# Editing a minibinder against a Marinobacter RluA family pseudouridine synthase

Target sequence: MGDHCSLLRWVELELKRPCFLVHRLDADAAGLMLIAHDPKAAGALSQCFAGRTITKHYLAKVTGVIDVQDQLIDTPVDGKAAISRASTRSTDDNAATSLLQVTIETGRKHQIRKHLESLGHPIVGDRLYGKPARVPLQLLAISLEFDCPLSRQRVKLELPEALNSIVSWPNPQ

Starting binder, 82 residues: MKEVIITLFYKDKDGKVYRAEAEGTKEEAREMIEEAVEEMLESGILSKGDILGLEIEEYNPKNKKKKKPEYLILFKLFPRLR

This is the structural model for those sequences.
């Protein structure tokens, strides 16, 4: 299932409430998603994503050992401006991998995947921009931070930490 | 002081739906949800394709009016290698 429409439909049936997409993850990525329950909320939240006023944080396990702090990656994606910033959270010399935290405010298609590949460190499990592996794409959306138009408050939505550290992050084969 | 009511919902591979509520300060509720998710992971009930979601109802004690949350947070889980 690579289609967010099927996921959305399932949630609608379980909760017996309408659900509207306001942003997307890559089909193969995991993590935090925001879903609106009515059209007015969907419109307001979608404007936040389109207006680039939402800060998104991801974890990515990449091939190779890389030690960077706030590394800027600003290569355009599909001819459009795209900015990612990467910082190393940890390295694994034995597996020759690194865990990066990646912050974006633009959300171009496959932006993080392309940007990390352009550094020479494609994401583990990335069948399109990296080498095939018997693991899922190791890209996880861990937080969204924005000025919420619905509550009029600064909101930081976070994935529970248990899902960061206990979720299987298999090494590449 | 009570700031939020958080509802965690989860559907397992057999289609059974679990719900849990937590209320309190934002930090207290967040900690309770973290503990619940950790227990679900340790017990082994989370599996490929499961859906875990969270609805947050902000509470204003002076107003005492409640309305259904306008959005939910969905946690899309990684497939497990098995």
């Amino acid at each position: 299932m690579g289609d967010h429409c099927s996921l959305l439909r399932w949630v609608e049936l379980e909760l017996k409430r309408p659900c509207f997409l306001v942003h997307r993850l890559d089909a193969d990525a995991a993590g935090l998603m925001l879903i609106a329950h009515d059209p007015k909320a969907a419109g307001a939240l979608s404007q936040c994503f389109a207006g680039r006023t939402i800060t998104k944080h991801y974890l990515a396990k990449v091939t190779g050992v890389i030690d960077v702090q706030d590394q800027l990656i600003d290569t355009p994606v599909d001819g459009k401006a795209a900015i990612s910033r990467a910082s190393t959270r940890s390295t694994d010399d034995n597996a020759a991998t690194s865990l990066l935290q990646v912050t974006i405010e633009t959300g171009r298609k496959h932006q993080i995947r392309k940007h990390l590949e352009s550094l020479g460190h494609p994401i583990v499990g990335d069948r399109l921009y990296g080498k095939p592996a018997r693991v899922p794409l190791q890209l996880l959306a861990i937080s969204l931070e924005f000025d919420c138009p619905l509550s009029r408050q600064r909101v930081k939505l976070e994935l529970p930490e248990a899902l960061n550290s206990i979720v299987s992050w298999p090494n590449p084969q | 002081m009570k700031e939020v009511i958080i509802t965690l919902f989860y559907k397992d591979k057999d289609g059974k739906v679990y719900r849990a509520e937590a209320e309190g300060t934002k930090e207290e509720a967040r900690e309770m949800i973290e503990e619940a998710v950790e227990e679900m992971l340790e017990s082994g009930i989370l599996s490929k394709g499961d859906i875990l979601g969270l609805e947050i109802e902000e509470y204003n004690p002076k107003n005492k009016k409640k309305k259904k949350p306008e959005y939910l947070i969905l946690f899309k889980l990684f497939p497990r290698l098995r």

The site on this pseudouridine synthase centers on the strand from L32 to A36. Binder residues 70 to 76 run alongside it, forming backbone hydrogen bonds with target H37, I35, M33 and G31. On one side, the binder's sheet meets the target helix carrying L7, W10, V11, E14 and L15. On the other, its first helix meets target P160 to L163, while its tail reaches target A30, P136 and W169.

Nothing here has been tested at the bench: all structures and all effects on binding are model predictions.

## Round 1: E38D + Y71F + I73F

With E38D + Y71F + I73F, the modelled interface deteriorates sharply, and the binder has no reliable placement. In the starting design, binder Y71 rests against target L34 and I73 against target L32 and L157, while helix residue E38 only grazes target A162. A phenyl ring at 73 may crowd the paired strands, but the three edits cannot be separated.

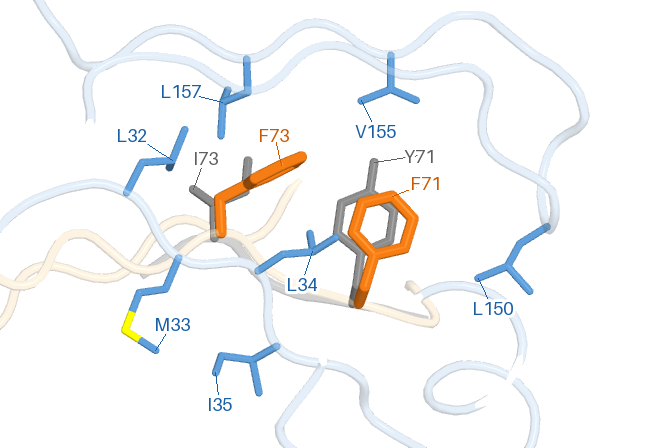
Y71F and I73F near target L32, L34 and L157, with old side chains gray, new ones orange and target residues blue. These views use one predicted model apiece and draw its polar contacts as dashes; some don't hold up in repeat predictions, and the text doesn't count them.

## Round 2: E38D + L72E + L74F

The modelled interface deteriorates badly under E38D + L72E + L74F, again leaving the binding position uncertain. Binder L72 normally lies against target I35 and H37, and L74 against target L7, V11 and I35. Burying a carboxylate in this largely nonpolar patch is probably costly, though the larger ring at 74 or E38D could also contribute.

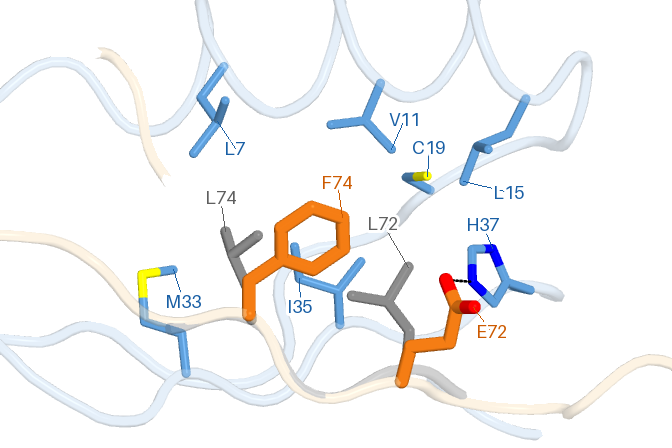
L72E and L74F near target L7, V11, I35 and H37.

## Round 3: F75I

F75I improves the modelled interface and is carried forward. The isoleucine, on the binder's pairing strand, keeps the phenylalanine's contacts with target L159, P160 and L163. Elsewhere, binder Y71 gains target L157 while some contacts lapse, including binder L74 with target L7. The contacts alone do not explain the gain; a smaller, beta-branched residue may fit the space better and favor the strand conformation.

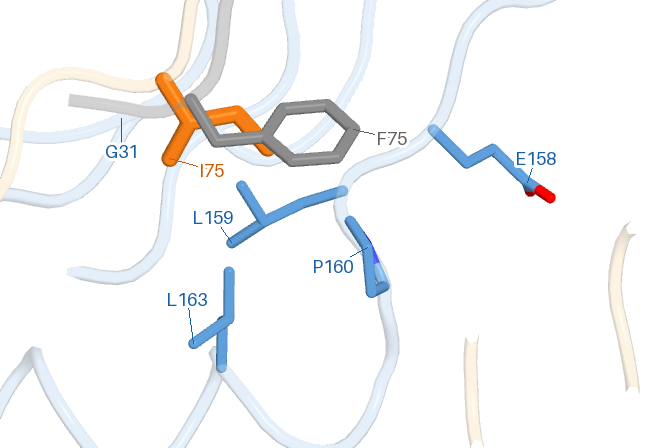
F75I beside target L159, P160 and L163.

## Round 4: E34D + Y71F + L72F

Adding E34D + Y71F + L72F to the F75I design makes the modelled interface deteriorate. In the binder's helix, E34 hydrogen-bonds to the backbone of target E161 and A162, and the shorter aspartate keeps only the bond to E161. Binder F71 loses target L45, while F72 trades target H37 for V11 and L15. The lost hydrogen bond is one plausible cost.

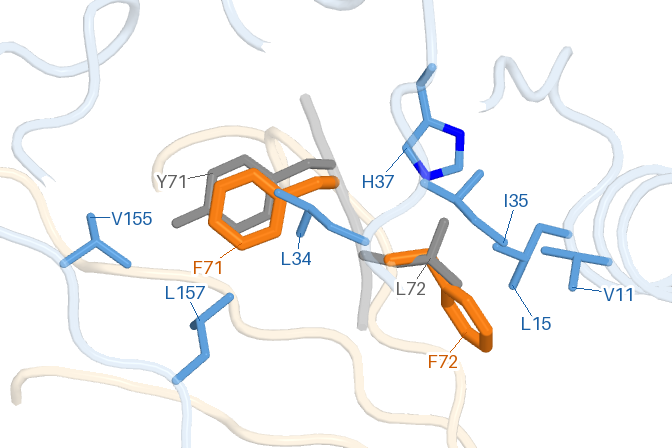
Y71F and L72F near target V11, L15, L34, I35 and L157.

## Round 5: D50V + Y71F + F78Y

D50V + Y71F + F78Y brings a steep deterioration in the modelled interface. Binder F71 retains target L34, L45 and L157, and loop position 50 loses only a faint touch on target L7. The larger shift is in the binder's tail, where Y78 leaves target A30, P136 and W169 for P172. Its hydroxyl may be unwelcome in that nonpolar niche.

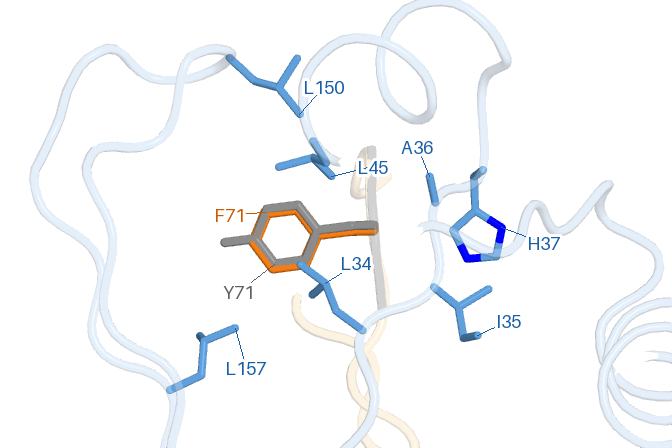
Y71F near target L34, L45 and L157.

## Round 6: V37I

With V37I alone, the modelled interface deteriorates. The new residue in the binder's helix still meets target P160 and L163 and adds A162. More contact does not help here, perhaps because the extra methyl group crowds a spot that valine already fills.

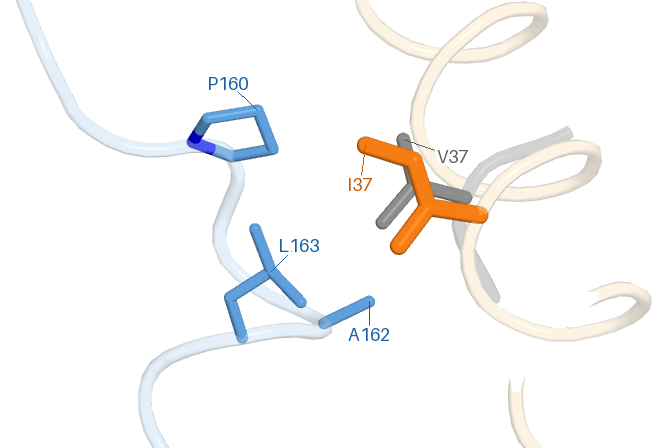
V37I against target P160, A162 and L163.

## Round 7: F78D

The modelled interface deteriorates with F78D. The binder's phenyl ring had sat among target A30, P136 and W169, whereas aspartate finds no lasting partner. A small charged group probably cannot replace that hydrophobic cover, even with new contacts elsewhere along the tail.

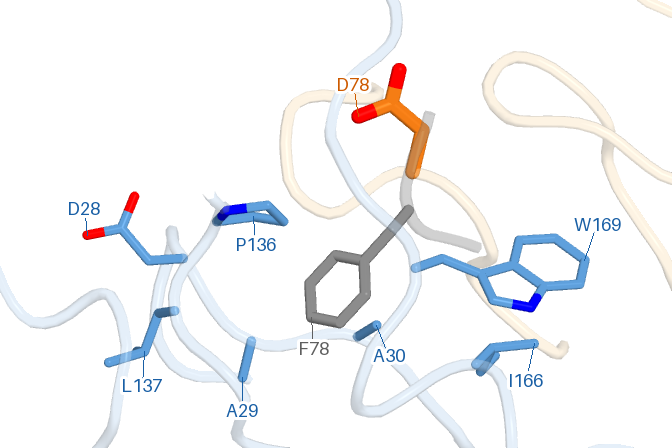
F78D near target A30, P136 and W169.

## Round 8: L46I + Y71F + F78I

Under L46I + Y71F + F78I, the modelled interface deteriorates greatly. Binder loop residue 46 loses a marginal contact with target L163, and F71 keeps the tyrosine's partners. Binder I78 holds target A30 and P136 but exchanges W169 for I166. Hydrophobicity alone may be insufficient at 78, although the recurring Y71F is also a suspect.

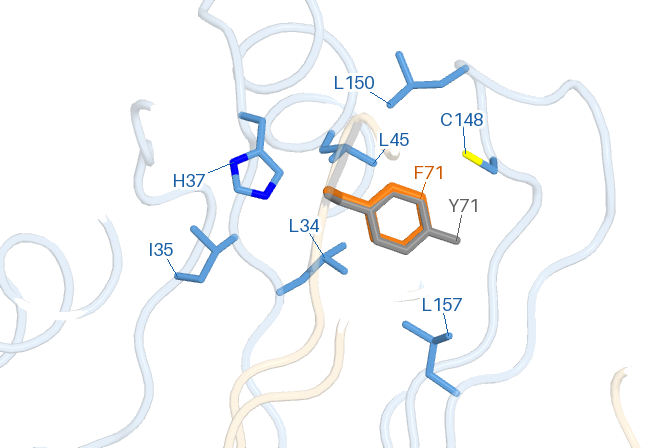
Y71F beside target L34, L45 and L157.

## Round 9: K11Y + R19N + L81F

K11Y + R19N + L81F causes a large deterioration of the modelled interface. On the binder's first strand, Y11 keeps the lysine's contact with target W10 and adds E14. On the next strand, N19 loses the salt bridge that arginine made with target E14, a likely cost. Neither residue at binder position 81 steadily engages the target.

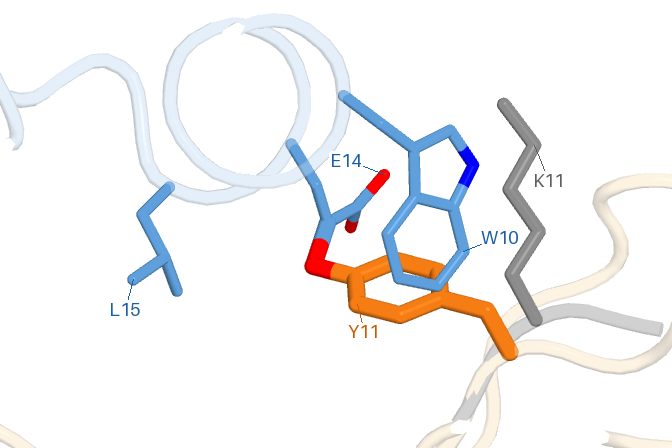
K11Y near target W10, E14 and L15.

## Round 10: L72F

L72F leaves the modelled interface essentially unchanged, and the best design so far still carries only F75I. The ring keeps target I35 and H37 and extends to V11, L15 and C19, while binder L74 loses target V11. The gains and loss may offset each other. This suggests that E34D or Y71F drove the decline in round 4.

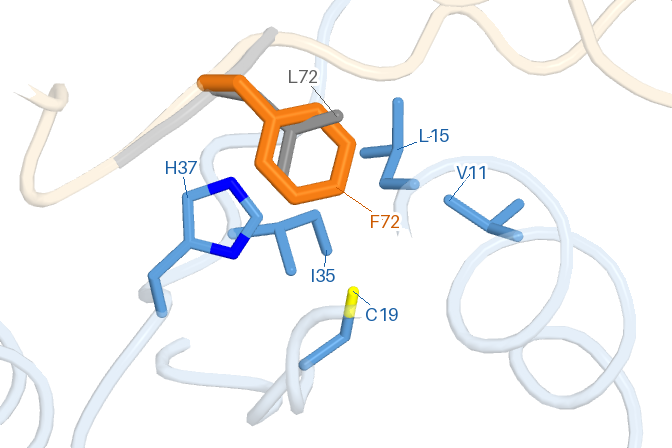
L72F among target V11, L15, C19, I35 and H37.

## Round 11: L77Y

The modelled interface deteriorates severely with L77Y. Binder L77, just past the pairing strand, only brushes target A30, whereas tyrosine settles against target L163. The contacts give no clear explanation. The bulky ring might disturb the turn into the tail or the binder's own packing.

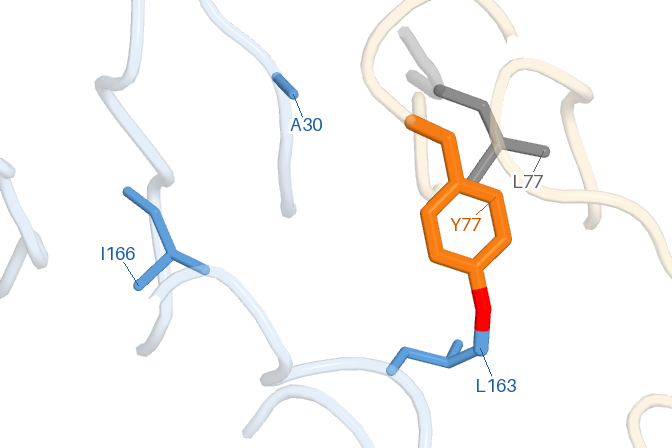
L77Y near target A30, L163 and I166.

## Round 12: E34L + E70K + L72I

E34L + E70K + L72I makes the modelled interface deteriorate steeply. Binder K70 turns a like-charge pairing with target D38 into a salt bridge, and I72 adds target L15. However, binder L34 gives up the hydrogen bonds to target E161 and A162 for nonpolar contacts, and binder V37 loses target P160. The weakened hold of the helix may outweigh the better charge match.

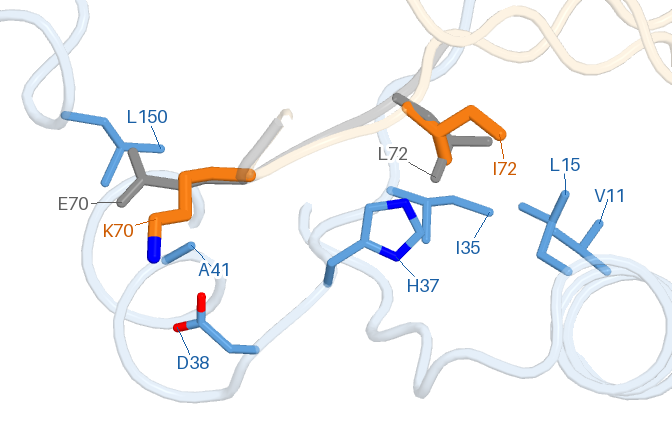
E70K and L72I near target L15, I35, H37 and D38.

## Round 13: E34A + E55D + Y71P

With E34A + E55D + Y71P, the modelled interface deteriorates drastically and no dependable complex emerges. Alanine cannot make binder E34's side-chain hydrogen bonds. Aspartate shortens binder E55, which had formed a salt bridge with target R17 and a hydrogen bond with H37. Proline at 71 lacks a backbone NH and may distort the pairing strand. Any of these could be responsible.

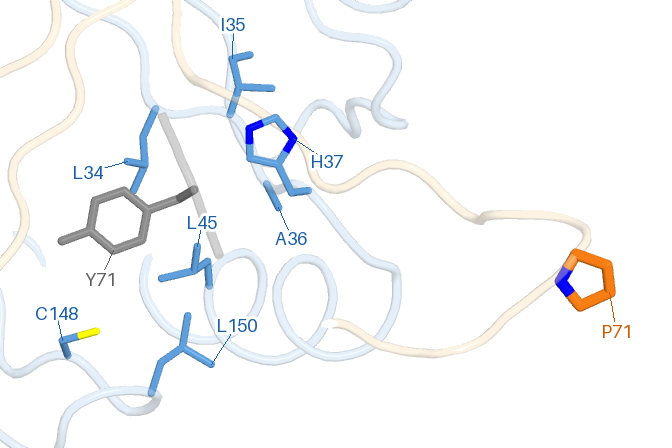
Y71P, laid onto the earlier design's pose, near target L34, L45 and L150.

## Round 14: D50E + L77Y + F78M

A heavy deterioration of the modelled interface follows D50E + L77Y + F78M. Binder E50 has no stable target partner, Y77 now meets target I166, and flexible M78 only skims the niche the phenyl ring occupied. Binder V37 and I75 both lose target P160. Since L77Y is damaging alone, the methionine's share is unclear.

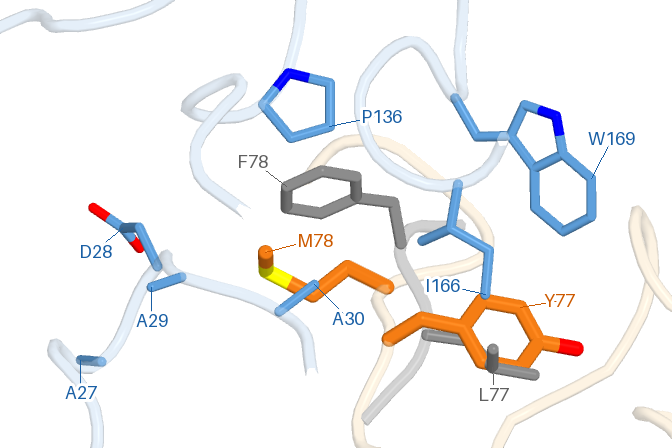
L77Y and F78M near target A30, P136, I166 and W169.

## Round 15: E38R + L72F + L81R

E38R + L72F + L81R improves the modelled interface, and all three join F75I in the best design so far. Binder F72 again spans target V11, L15, C19, I35 and H37. Binder R38 touches target A162 as the glutamate did, and R81, like the leucine, makes no persistent contact.

L72F alone was neutral, so the arginines probably matter, individually or in combination with the ring. Added positive charge may suit a site bearing target D28 and E161, but no new salt bridge appears to confirm this.

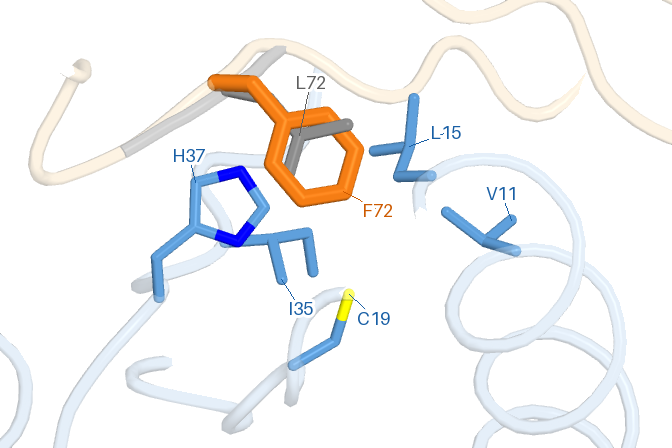
L72F against target V11, L15, C19, I35 and H37.

## Round 16: E34D + L41F + K76V

On this four-edit background, E34D + L41F + K76V makes the modelled interface deteriorate. Binder D34 loses both backbone hydrogen bonds, and F41, further along the helix, swaps target A162 for I166 while keeping W169. Binder V76 preserves the strand pairing with target G31 but loses the lysine's contact with L25 and its bonds to the backbone of A27 and A29. These polar losses are a plausible cause.

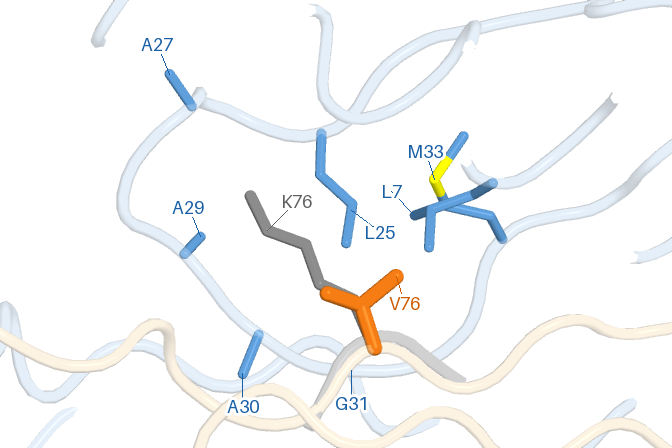
K76V near target L25, A27, A29 and G31.

## Round 17: E34N + L52K + L77Y

The modelled interface deteriorates sharply with E34N + L52K + L77Y. Binder N34 removes a like-charge pairing with target E161 and still bonds to its backbone, but loses the bond to A162. Binder strand position 52 remains without steady target contact, and Y77 only grazes target A30 and I166. Given round 11, L77Y could account for much of the decline.

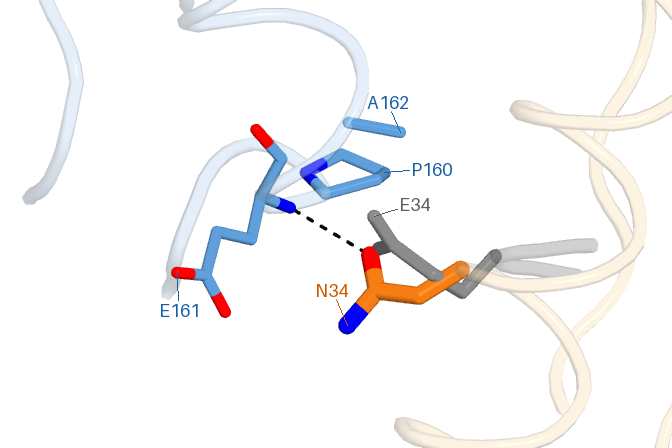
E34N beside target P160, E161 and A162.

## The resulting design

The best design overall comes from round 15 and carries E38R + L72F + F75I + L81R. Its modelled interface is confidently placed and greatly improved over the start.

Final sequence: MKEVIITLFYKDKDGKVYRAEAEGTKEEAREMIEEAVREMLESGILSKGDILGLEIEEYNPKNKKKKKPEYFILIKLFPRRR

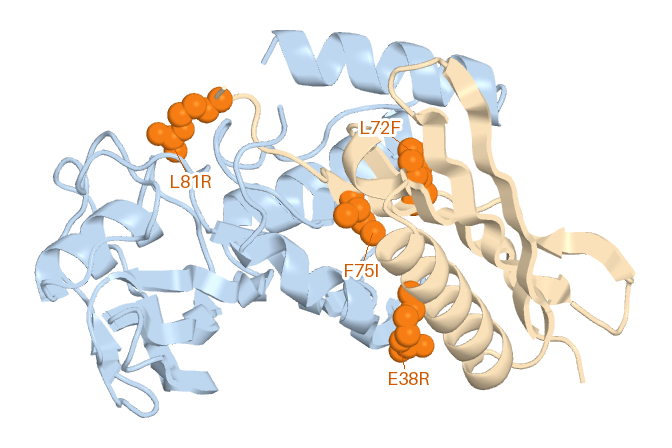
The final complex, with the target pale blue, the binder pale orange and side chains that differ from the start as orange spheres.

## What this target wants

The predictions favor a binder strand paired with target G31 to H37, with hydrophobic side chains on both faces. Binder Y71, I73 and I75 cover the side bearing target L32, L34 and L157 to L163, and isoleucine at 75 is the only edit that helps on its own. On the opposite face, leucine or phenylalanine at 72 and leucine at 74 cover target I35.

Around this core, the models prefer valine at binder 37, leucine at 77 and phenylalanine at 78, near target W169. They also appear to favor long polar side chains on the binder: E34 and K76 to reach the target backbone, and R19 and E55 to pair with target E14 and R17. These preferences, like those for tyrosine at 71 and arginine at 38 and 81, rest on combined edits.

The clearest things to avoid are isoleucine at binder 37, tyrosine at 77 and aspartate at 78. Glutamate or proline within the pairing strand also looks risky, and added contacts alone do not guarantee stronger predicted binding.